A small helical protein poses an awkward chemical problem when it offers both nonpolar patches and many charges. A binder must cover leucine, valine and isoleucine side chains without stranding the nearby lysines, arginines and acids away from water. Our target is such a case, a CsbD-like domain-containing protein from Acidobacteriota.

Target sequence: MHHDEIKGKVEQGQGKLKQVIGRATADQRLRDEGVADEVAGEAREDVGRAKRKIGEAIEDVGERIKR

The starting minibinder has two helices joined by a loop: NEEEEEEEELEEEIEENLAELEEELAIAQELAEKIVDVRREIREVIENDPDPFSPELRRLIRRLIRLLIKLYMHAVRAQEIMSRILELDEAMDD

Predicted starting complex, target first:
């Protein structure tokens, strides 16, 4: 398999992942109810950390492809 | 020849990781679709039941949070696989 083909497949994967994450998080609003706040607050921290980590990793992969 | 065998092994590992990447992305896509559906269901429940202390609403919010956590876990796996593929591709260049 040629190097350009491999990098192209990874670039396609990166784009797909961005599209999937964007679709899942577009206009996400949880009702700010008392119960929902308690449950969502703890999970939101874990989700937020993962989201930032994924976003940084996707940008890093993209820069390695373009080099 | 040793060099040729190493290159063939790297190519096989790349193809295996590409297949794993495709699988993880398909799972992530399915999760995203479920998340969209759950958000719509939450809106409908709120519209039909003005009680903010609804057990049904609480159940749906918990489900939404679980789906989001699963989506991000699979996204992390996909990122790790993409990084691995690029490492293997770099090794083949030499």
């Amino acid at each position: 398999m040629h190097h350009d083909e491999i990098k192209g497949k990874v670039e396609q994967g990166q784009g797909k992942l961005k599209q999937v994450i964007g679709r899942a998080t577009a206009d996400q609003r949880l009702r700010d109810e008392g119960v929902a706040d308690e449950v969502a607050g703890e999970a939101r921290e874990d989700v937020g950390r993962a989201k930032r980590k994924i976003g940084e990793a996707i940008e890093d992969v993209g820069e390695r492809i373009k080099r | 020849n040793e060099e040729e065998e190493e290159e063939e092994e790297l190519e096989e590992e790349i193809e295996e990781n590409l297949a794993e990447l495709e699988e993880e992305l398909a799972i992530a896509q399915e999760l995203a679709e479920k998340i969209v559906d759950v958000r719509r269901e939450i809106r409908e429940v709120i519209e039909n039941d003005p009680d903010p202390f609804s057990p049904e609403l609480r159940r749906l919010i918990r489900r939404l949070i679980r789906l989001l956590i699963k989506l991000y876990m699979h996204a992390v796996r996909a990122q790790e696989i993409m990084s691995r593929i690029l490492e293997l591709d770099e090794a083949m260049d030499d």

Every structure here is a model, and every gain, loss or tie is calculated rather than measured. Each trial alters the incumbent, the best design so far. Changes come in groups, so their individual effects are uncertain. Residues belong to the binder unless marked as the target's.

## Trial 1

Changing arginine 43 to serine, leucine 64 to lysine and isoleucine 65 to alanine is predicted to be harmless, and the incumbent stays. Ser43 and Lys64 only graze the target. In the second helix, Ala65 gives up the packing of Ile65 against target Val39, while Ile61 picks up target Val35, perhaps compensating.

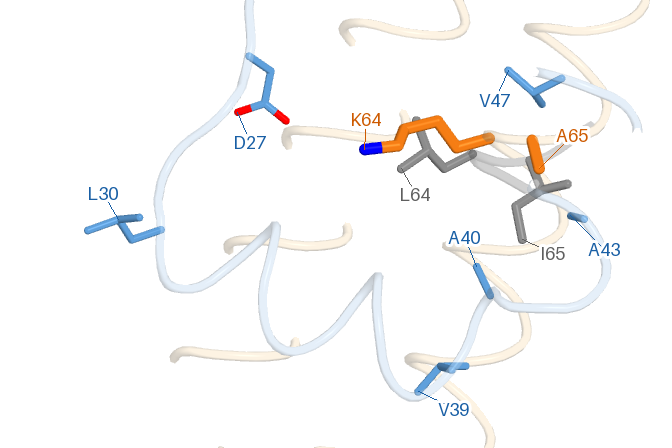
Isoleucine 65 to alanine and leucine 64 to lysine near target Asp27, Val39, Ala43 and Val47, with old side chains gray, new ones orange and the target blue. In every panel, a dashed line is a polar contact in that particular model; the description keeps to bonds found in a majority of the models.

## Trial 2

With leucine 18 to alanine, isoleucine 35 to valine, phenylalanine 53 to proline and alanine 78 to serine, computed binding goes down. Val35 still rests on target Ala24, and Pro53 in the loop finds target Val35. Ala18, however, no longer reaches target Met1 and Lys9, a plausible cost of shortening this first-helix side chain.

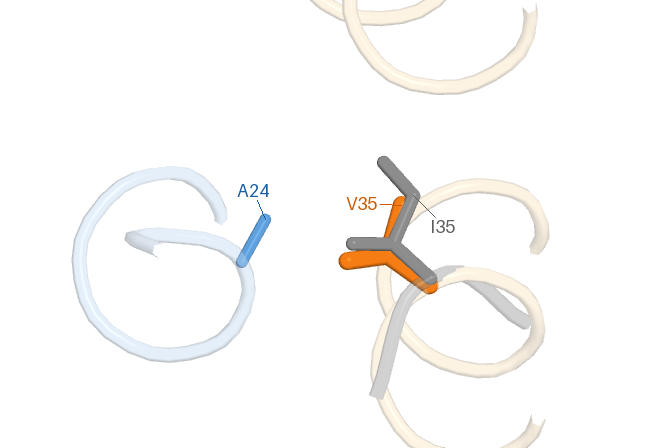
Isoleucine 35 to valine beside target Ala24.

## Trial 3

Arginine 39 to isoleucine, leucine 71 to valine, alanine 75 to proline and glutamate 87 to arginine together rank far lower. No reliable complex emerges. Isoleucine cannot replace the hydrogen bonds from Arg39 to the target backbone at Arg23, Ala24 and Ala26. Proline may also distort the second helix where Ala75 meets target Leu17 and Ile54.

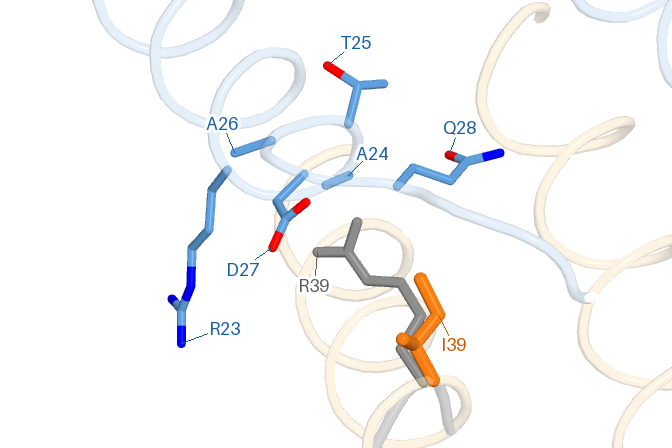
Arginine 39 to isoleucine, overlaid on the earlier pose near target Arg23 through Gln28.

## Trial 4

Changing glutamate 11 to valine and glutamate 87 to histidine leaves the ranking essentially level, so neither is kept. Valine forfeits a hydrogen bond to the backbone of target Met1, and His87 merely brushes target Arg64. That bond may be dispensable, or offset by new contacts from Glu15 and Ser83.

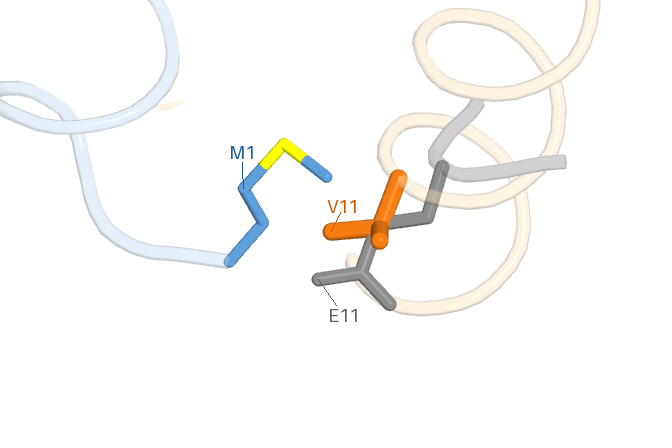
Glutamate 11 to valine beside target Met1.

## Trial 5

Leucine 68 to tyrosine and aspartate 89 to leucine are predicted to be neutral and are not retained. The longer Tyr68 packs against target Ala24 and Val47 and bonds to the former's backbone. Leu89 still covers target His3 and Ile6 but cannot hydrogen bond to the histidine. Gains and losses may cancel.

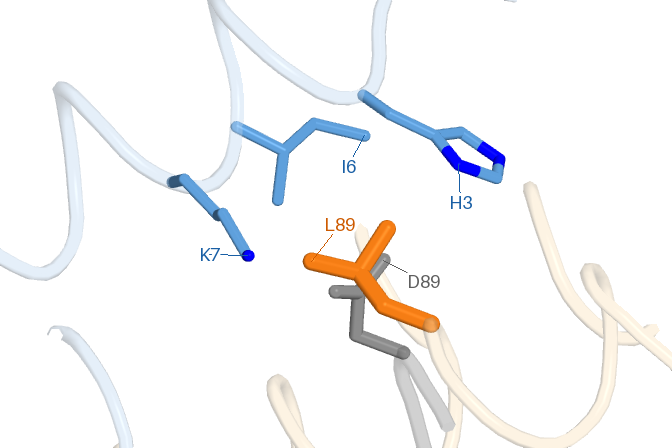
Aspartate 89 to leucine near target His3, Ile6 and Lys7.

## Trial 6

Glutamate 11 to glutamine, glutamate 33 to aspartate, isoleucine 61 to arginine and aspartate 89 to serine are predicted to boost binding. This becomes the incumbent. Asp33 forms a salt bridge with target Arg23, while Arg61 reaches an acidic stretch, bonding to the backbone of target Glu33 and lying against target Glu38. Ser89 preserves the bond to target His3, though Gln11 lets go of target Met1. Better charge matching is a reasonable explanation.

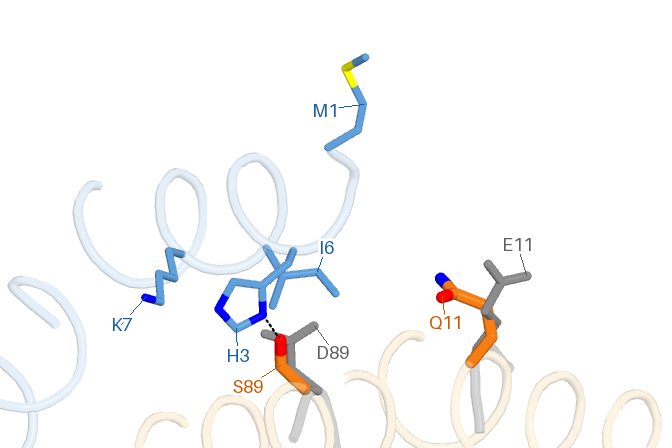
Aspartate 89 to serine and glutamate 11 to glutamine near target Met1, His3, Ile6 and Lys7.

## Trial 7

The calculation favors isoleucine 14 to serine, glutamine 29 to alanine, isoleucine 65 to glutamine and aspartate 93 to asparagine, and all are carried forward. The binder shifts. Gln65 trades nonpolar contact with target Val39 for a hydrogen bond to target Asp46, and Arg61 now pairs with target Glu42 and Asp46. These gains may outweigh reduced packing on target Ile6 and lost bonds to target Lys16 and His3.

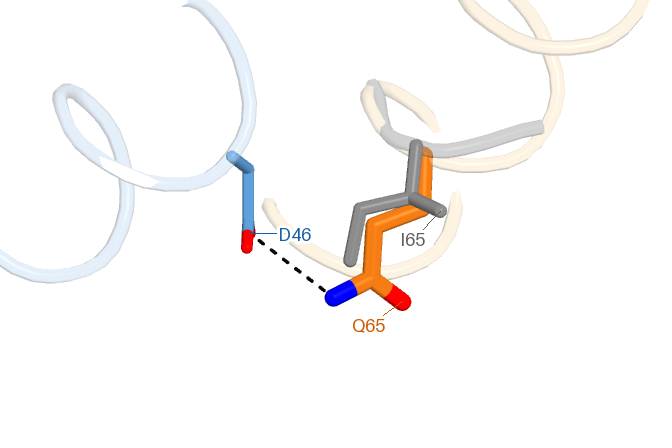
Isoleucine 65 to glutamine beside target Asp46, with the old binder overlaid on the new pose.

## Trial 8

Computed binding goes down sharply with arginine 61 to isoleucine, leucine 64 to tyrosine and leucine 86 to phenylalanine. The model finds no convincing placement. Isoleucine cannot sustain the salt bridges of Arg61, and a rigid ring may fit poorly where Leu86 nestles among target Val10, Val61, Arg64 and Ile65.

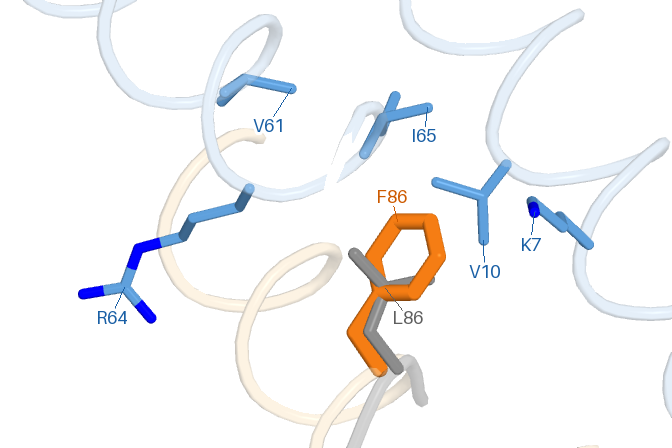
Leucine 86 to phenylalanine among target Lys7, Val10, Val61, Arg64 and Ile65.

## Trial 9

A variant with glutamate 15 to glycine, leucine 18 to phenylalanine and glutamate 90 to alanine ranks lower. In a shifted pose, Phe18 gains target Val10, but it and Gly15 both lose target Met1. Ala90 abandons a salt bridge with target Arg64. Glycine also tends to loosen helices, so the ring need not be responsible.

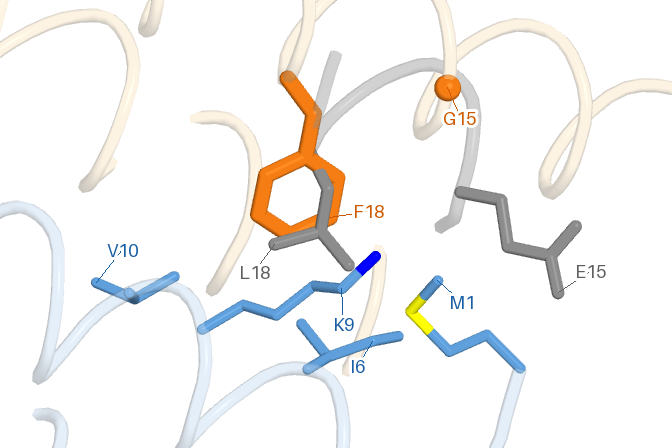
Leucine 18 to phenylalanine and glutamate 15 to glycine near target Met1, Ile6, Lys9 and Val10.

## Trial 10

Arginine 39 to tyrosine with methionine 82 to tyrosine is predicted to be very harmful. No dependable pose remains. Tyrosine lacks the multiple donors with which Arg39 holds the target backbone, and it may be too bulky where flexible Met82, in the second helix, lies against target Val10 and Gln14.

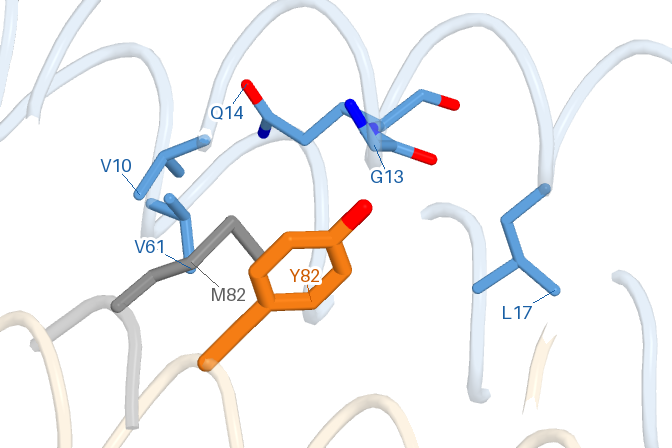
Methionine 82 to tyrosine near target Val10, Gly13, Gln14 and Leu17.

## Trial 11

The calculation strongly disfavors isoleucine 35 to tryptophan, leucine 64 to arginine, leucine 68 to isoleucine and tyrosine 72 to leucine. The resulting pose is too uncertain to interpret. Tryptophan may crowd target Ala24, while the changes at 68 and 72 reshape the patch covering target Val47, Ala50 and Ile54.

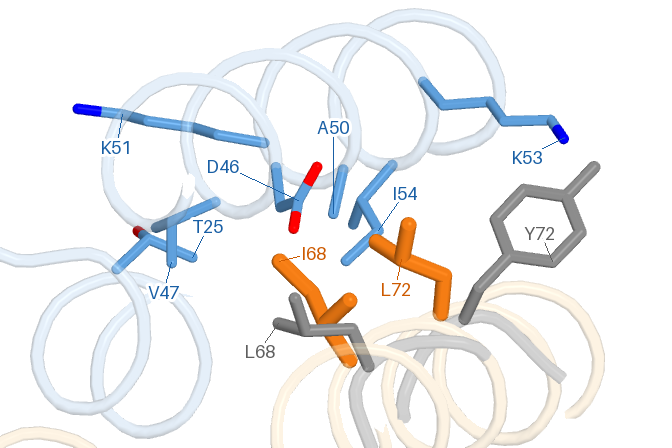
Tyrosine 72 to leucine and leucine 68 to isoleucine, overlaid on the earlier pose near target Val47, Ala50, Lys53 and Ile54.

## Trial 12

Isoleucine 46 to valine, leucine 71 to isoleucine and glutamate 87 to isoleucine are predicted to diminish binding greatly. The binder moves, and Val46 in the first helix loses target Ala36, Val39 and Ala40. Ile71 leaves target Ile54 for target Val20 and Ile21, while Ile87 makes no lasting contact. Even chemically conservative swaps can apparently upset a fit.

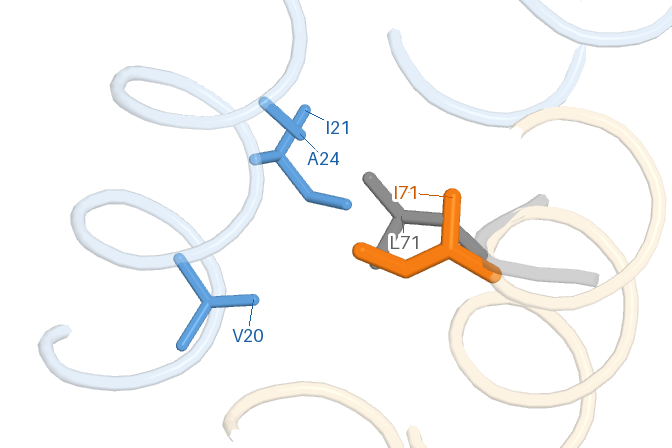
Leucine 71 to isoleucine near target Val20, Ile21 and Ala24, with the old binder overlaid on the new pose.

## Trial 13

Proline 50 to alanine and serine 89 to threonine rank lower. The loop loses its contact with target Val35, and the pose shifts. Thr89 sits against target His3 and Lys7 without serine's hydrogen bond. Since Leu89 lacked that bond in a neutral trial, its loss may not be the whole explanation.

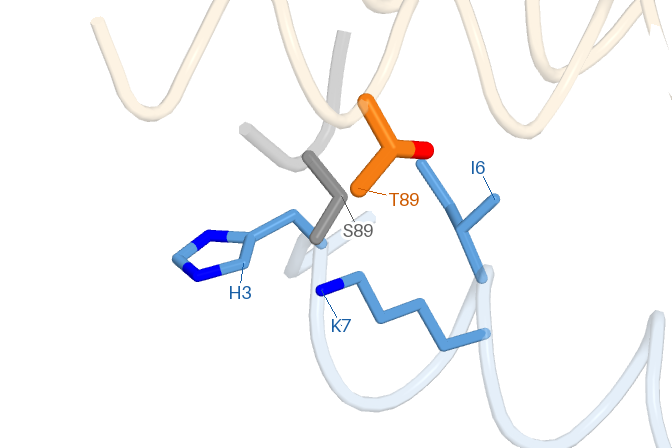
Serine 89 to threonine near target His3, Ile6 and Lys7.

## Trial 14

With leucine 25 to threonine, arginine 39 to aspartate and leucine 68 to glutamine, computed binding drops steeply. No credible complex forms. Aspartate cannot donate hydrogen bonds to backbone carbonyls, and polar groups replace the leucines covering target Leu17 and Val47. Any of these could contribute.

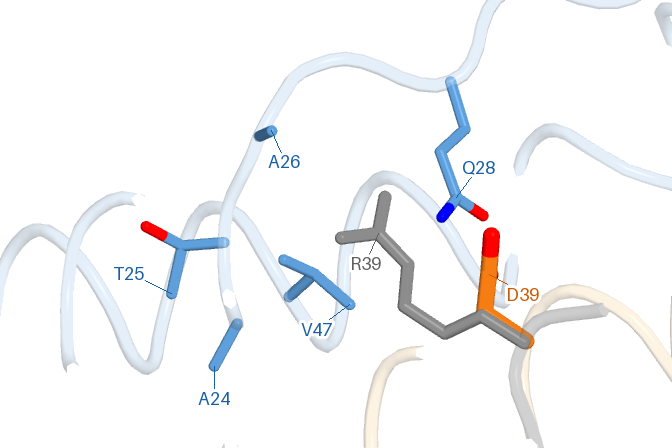
Arginine 39 to aspartate, overlaid on the earlier pose near target Ala24, Ala26, Gln28 and Val47.

## Trial 15

Leucine 68 to isoleucine and tyrosine 72 to valine rank much lower. Ile68 keeps target Asp46 and Val47, but the short Val72 reaches only target Ala50, giving up target Lys53 and Ile54. Lost coverage is a likely cause, and both new residues branch close to the backbone, which helices generally accommodate less well.

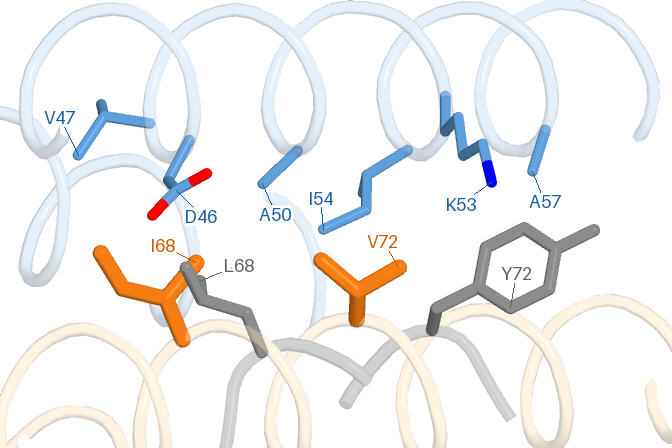
Leucine 68 to isoleucine and tyrosine 72 to valine near target Asp46, Val47, Ala50, Lys53 and Ile54.

## Trial 16

Alanine 28 to leucine, isoleucine 46 to alanine, arginine 61 to methionine and tyrosine 72 to tryptophan are predicted to be harmful. Leu28 adds little, and Ala46 loses its nonpolar partners. The binder settles differently, with Trp72 on target Lys51 and Ile54, and Met61 on target Val61, Arg64 and Ile65. This packing apparently fails to repay the losses, which include the salt bridges of Arg61.

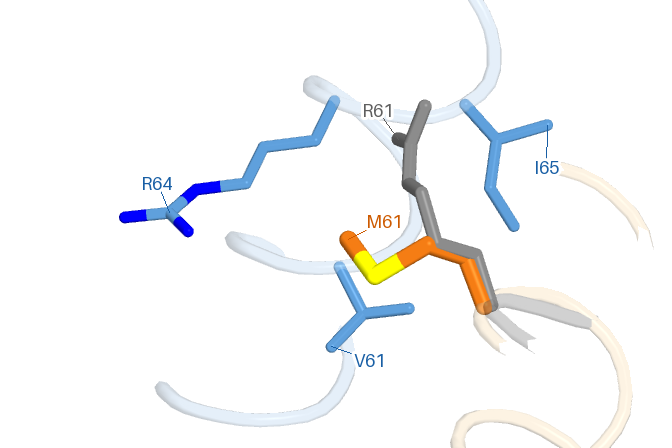
Arginine 61 to methionine near target Val61, Arg64 and Ile65, with the old binder overlaid on the new pose.

## Trial 17

Leucine 25 to alanine, arginine 39 to lysine, leucine 68 to phenylalanine and serine 89 to glycine are heavily disfavored by the calculation. The binder has no well-defined placement. Lysine keeps the charge of Arg39 but lacks its broad hydrogen-bonding group. Ala25 offers less cover for target Leu17 and Gly89 has no hydroxyl for target His3, so lysine cannot be singled out.

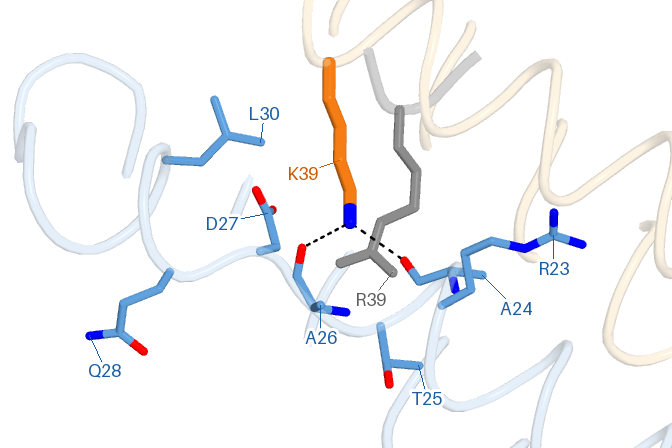
Arginine 39 to lysine near target Arg23 through Gln28 and Leu30.

## Trial 18

Serine 83 to aspartate and aspartate 94 to glutamate are predicted to be helpful, giving a new incumbent. Neither new residue, in the second helix or the tail, touches the target consistently. The pose shifts: Phe53 meets target Arg67, the Ala29 backbone bonds to target Arg23, and Arg39 loses several contacts. Arg61 even approaches the like-charged target Arg64. The contacts do not readily explain the gain.

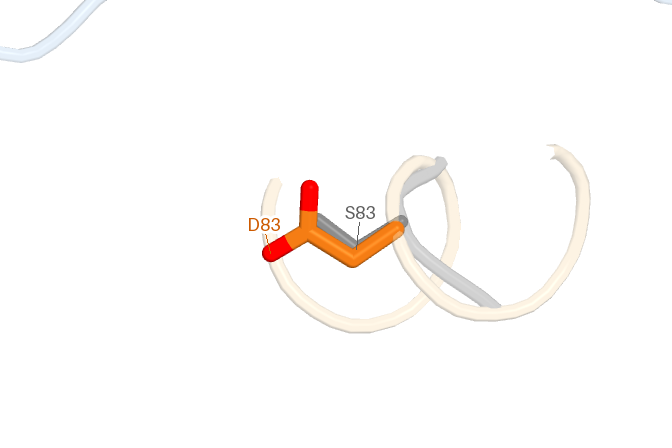
Serine 83 to aspartate, with the old binder overlaid on the new pose and no target residue close enough to draw.

## Trial 19

Computed binding goes up with leucine 18 to phenylalanine, glutamate 30 to aspartate and phenylalanine 53 to glycine, and all are kept. Phe18 exchanges target Met1 for target Ile6 and Val10 while retaining target Lys9. Asp30 makes no steady contact, and Gly53 releases target Arg67. The ring plausibly improves nonpolar coverage, but it also appeared in the lower-ranked trial 9, so accompanying changes or pose evidently matter.

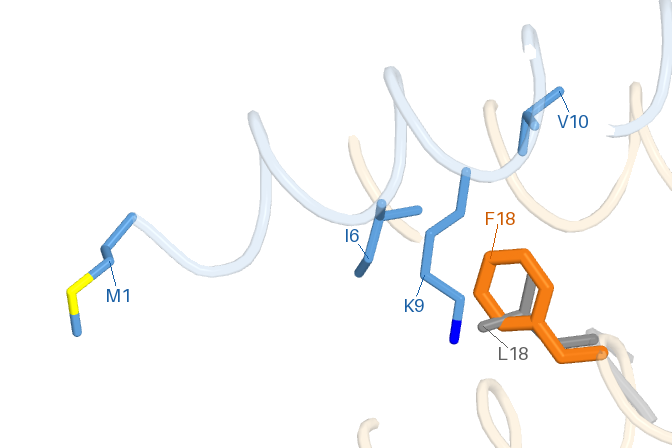
Leucine 18 to phenylalanine near target Met1, Ile6, Lys9 and Val10.

## What the target asks of a binder

The best design combines the changes from trials 6, 7, 18 and 19. It ranks far higher than the start and has a confidently predicted interface.

Final sequence: NEEEEEEEELQEESEENFAELEEELAIAADLADKIVDVRREIREVIENDPDPGSPELRRLRRRLQRLLIKLYMHAVRAQEIMDRILELSEAMNE

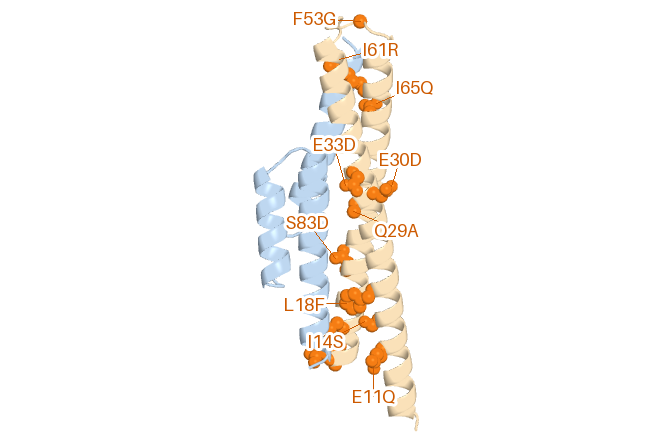
The final complex, with the target pale blue, the binder pale orange and side chains that differ from the start as orange spheres.

The predictions favor broad nonpolar coverage. Phe18, Met82, Ile85 and Leu86 gather around target Val10, Leu25 and little Ala75 cover target Leu17, and Leu68, Leu71 and Tyr72 meet target Ile54. Shape appears to matter alongside greasiness, since variants that shorten Tyr72 or move the branch point at 68 or 71 fare badly.

Among polar contacts, the predictions favor Arg39 bonding to the backbone of target Ala24, an acid at 33 facing target Arg23, and a small serine at 89 beside target Ile6. Arg61 and Gln65 also belong to the favored design, though they finish near target Ile65 and Ile58, away from their earlier acidic partners.

The calculations argue against replacing Arg39, shrinking Leu25, putting proline at 75 or introducing aromatic rings at 35, 82 and 86. Each warning comes from grouped changes, so it is a lead to test individually.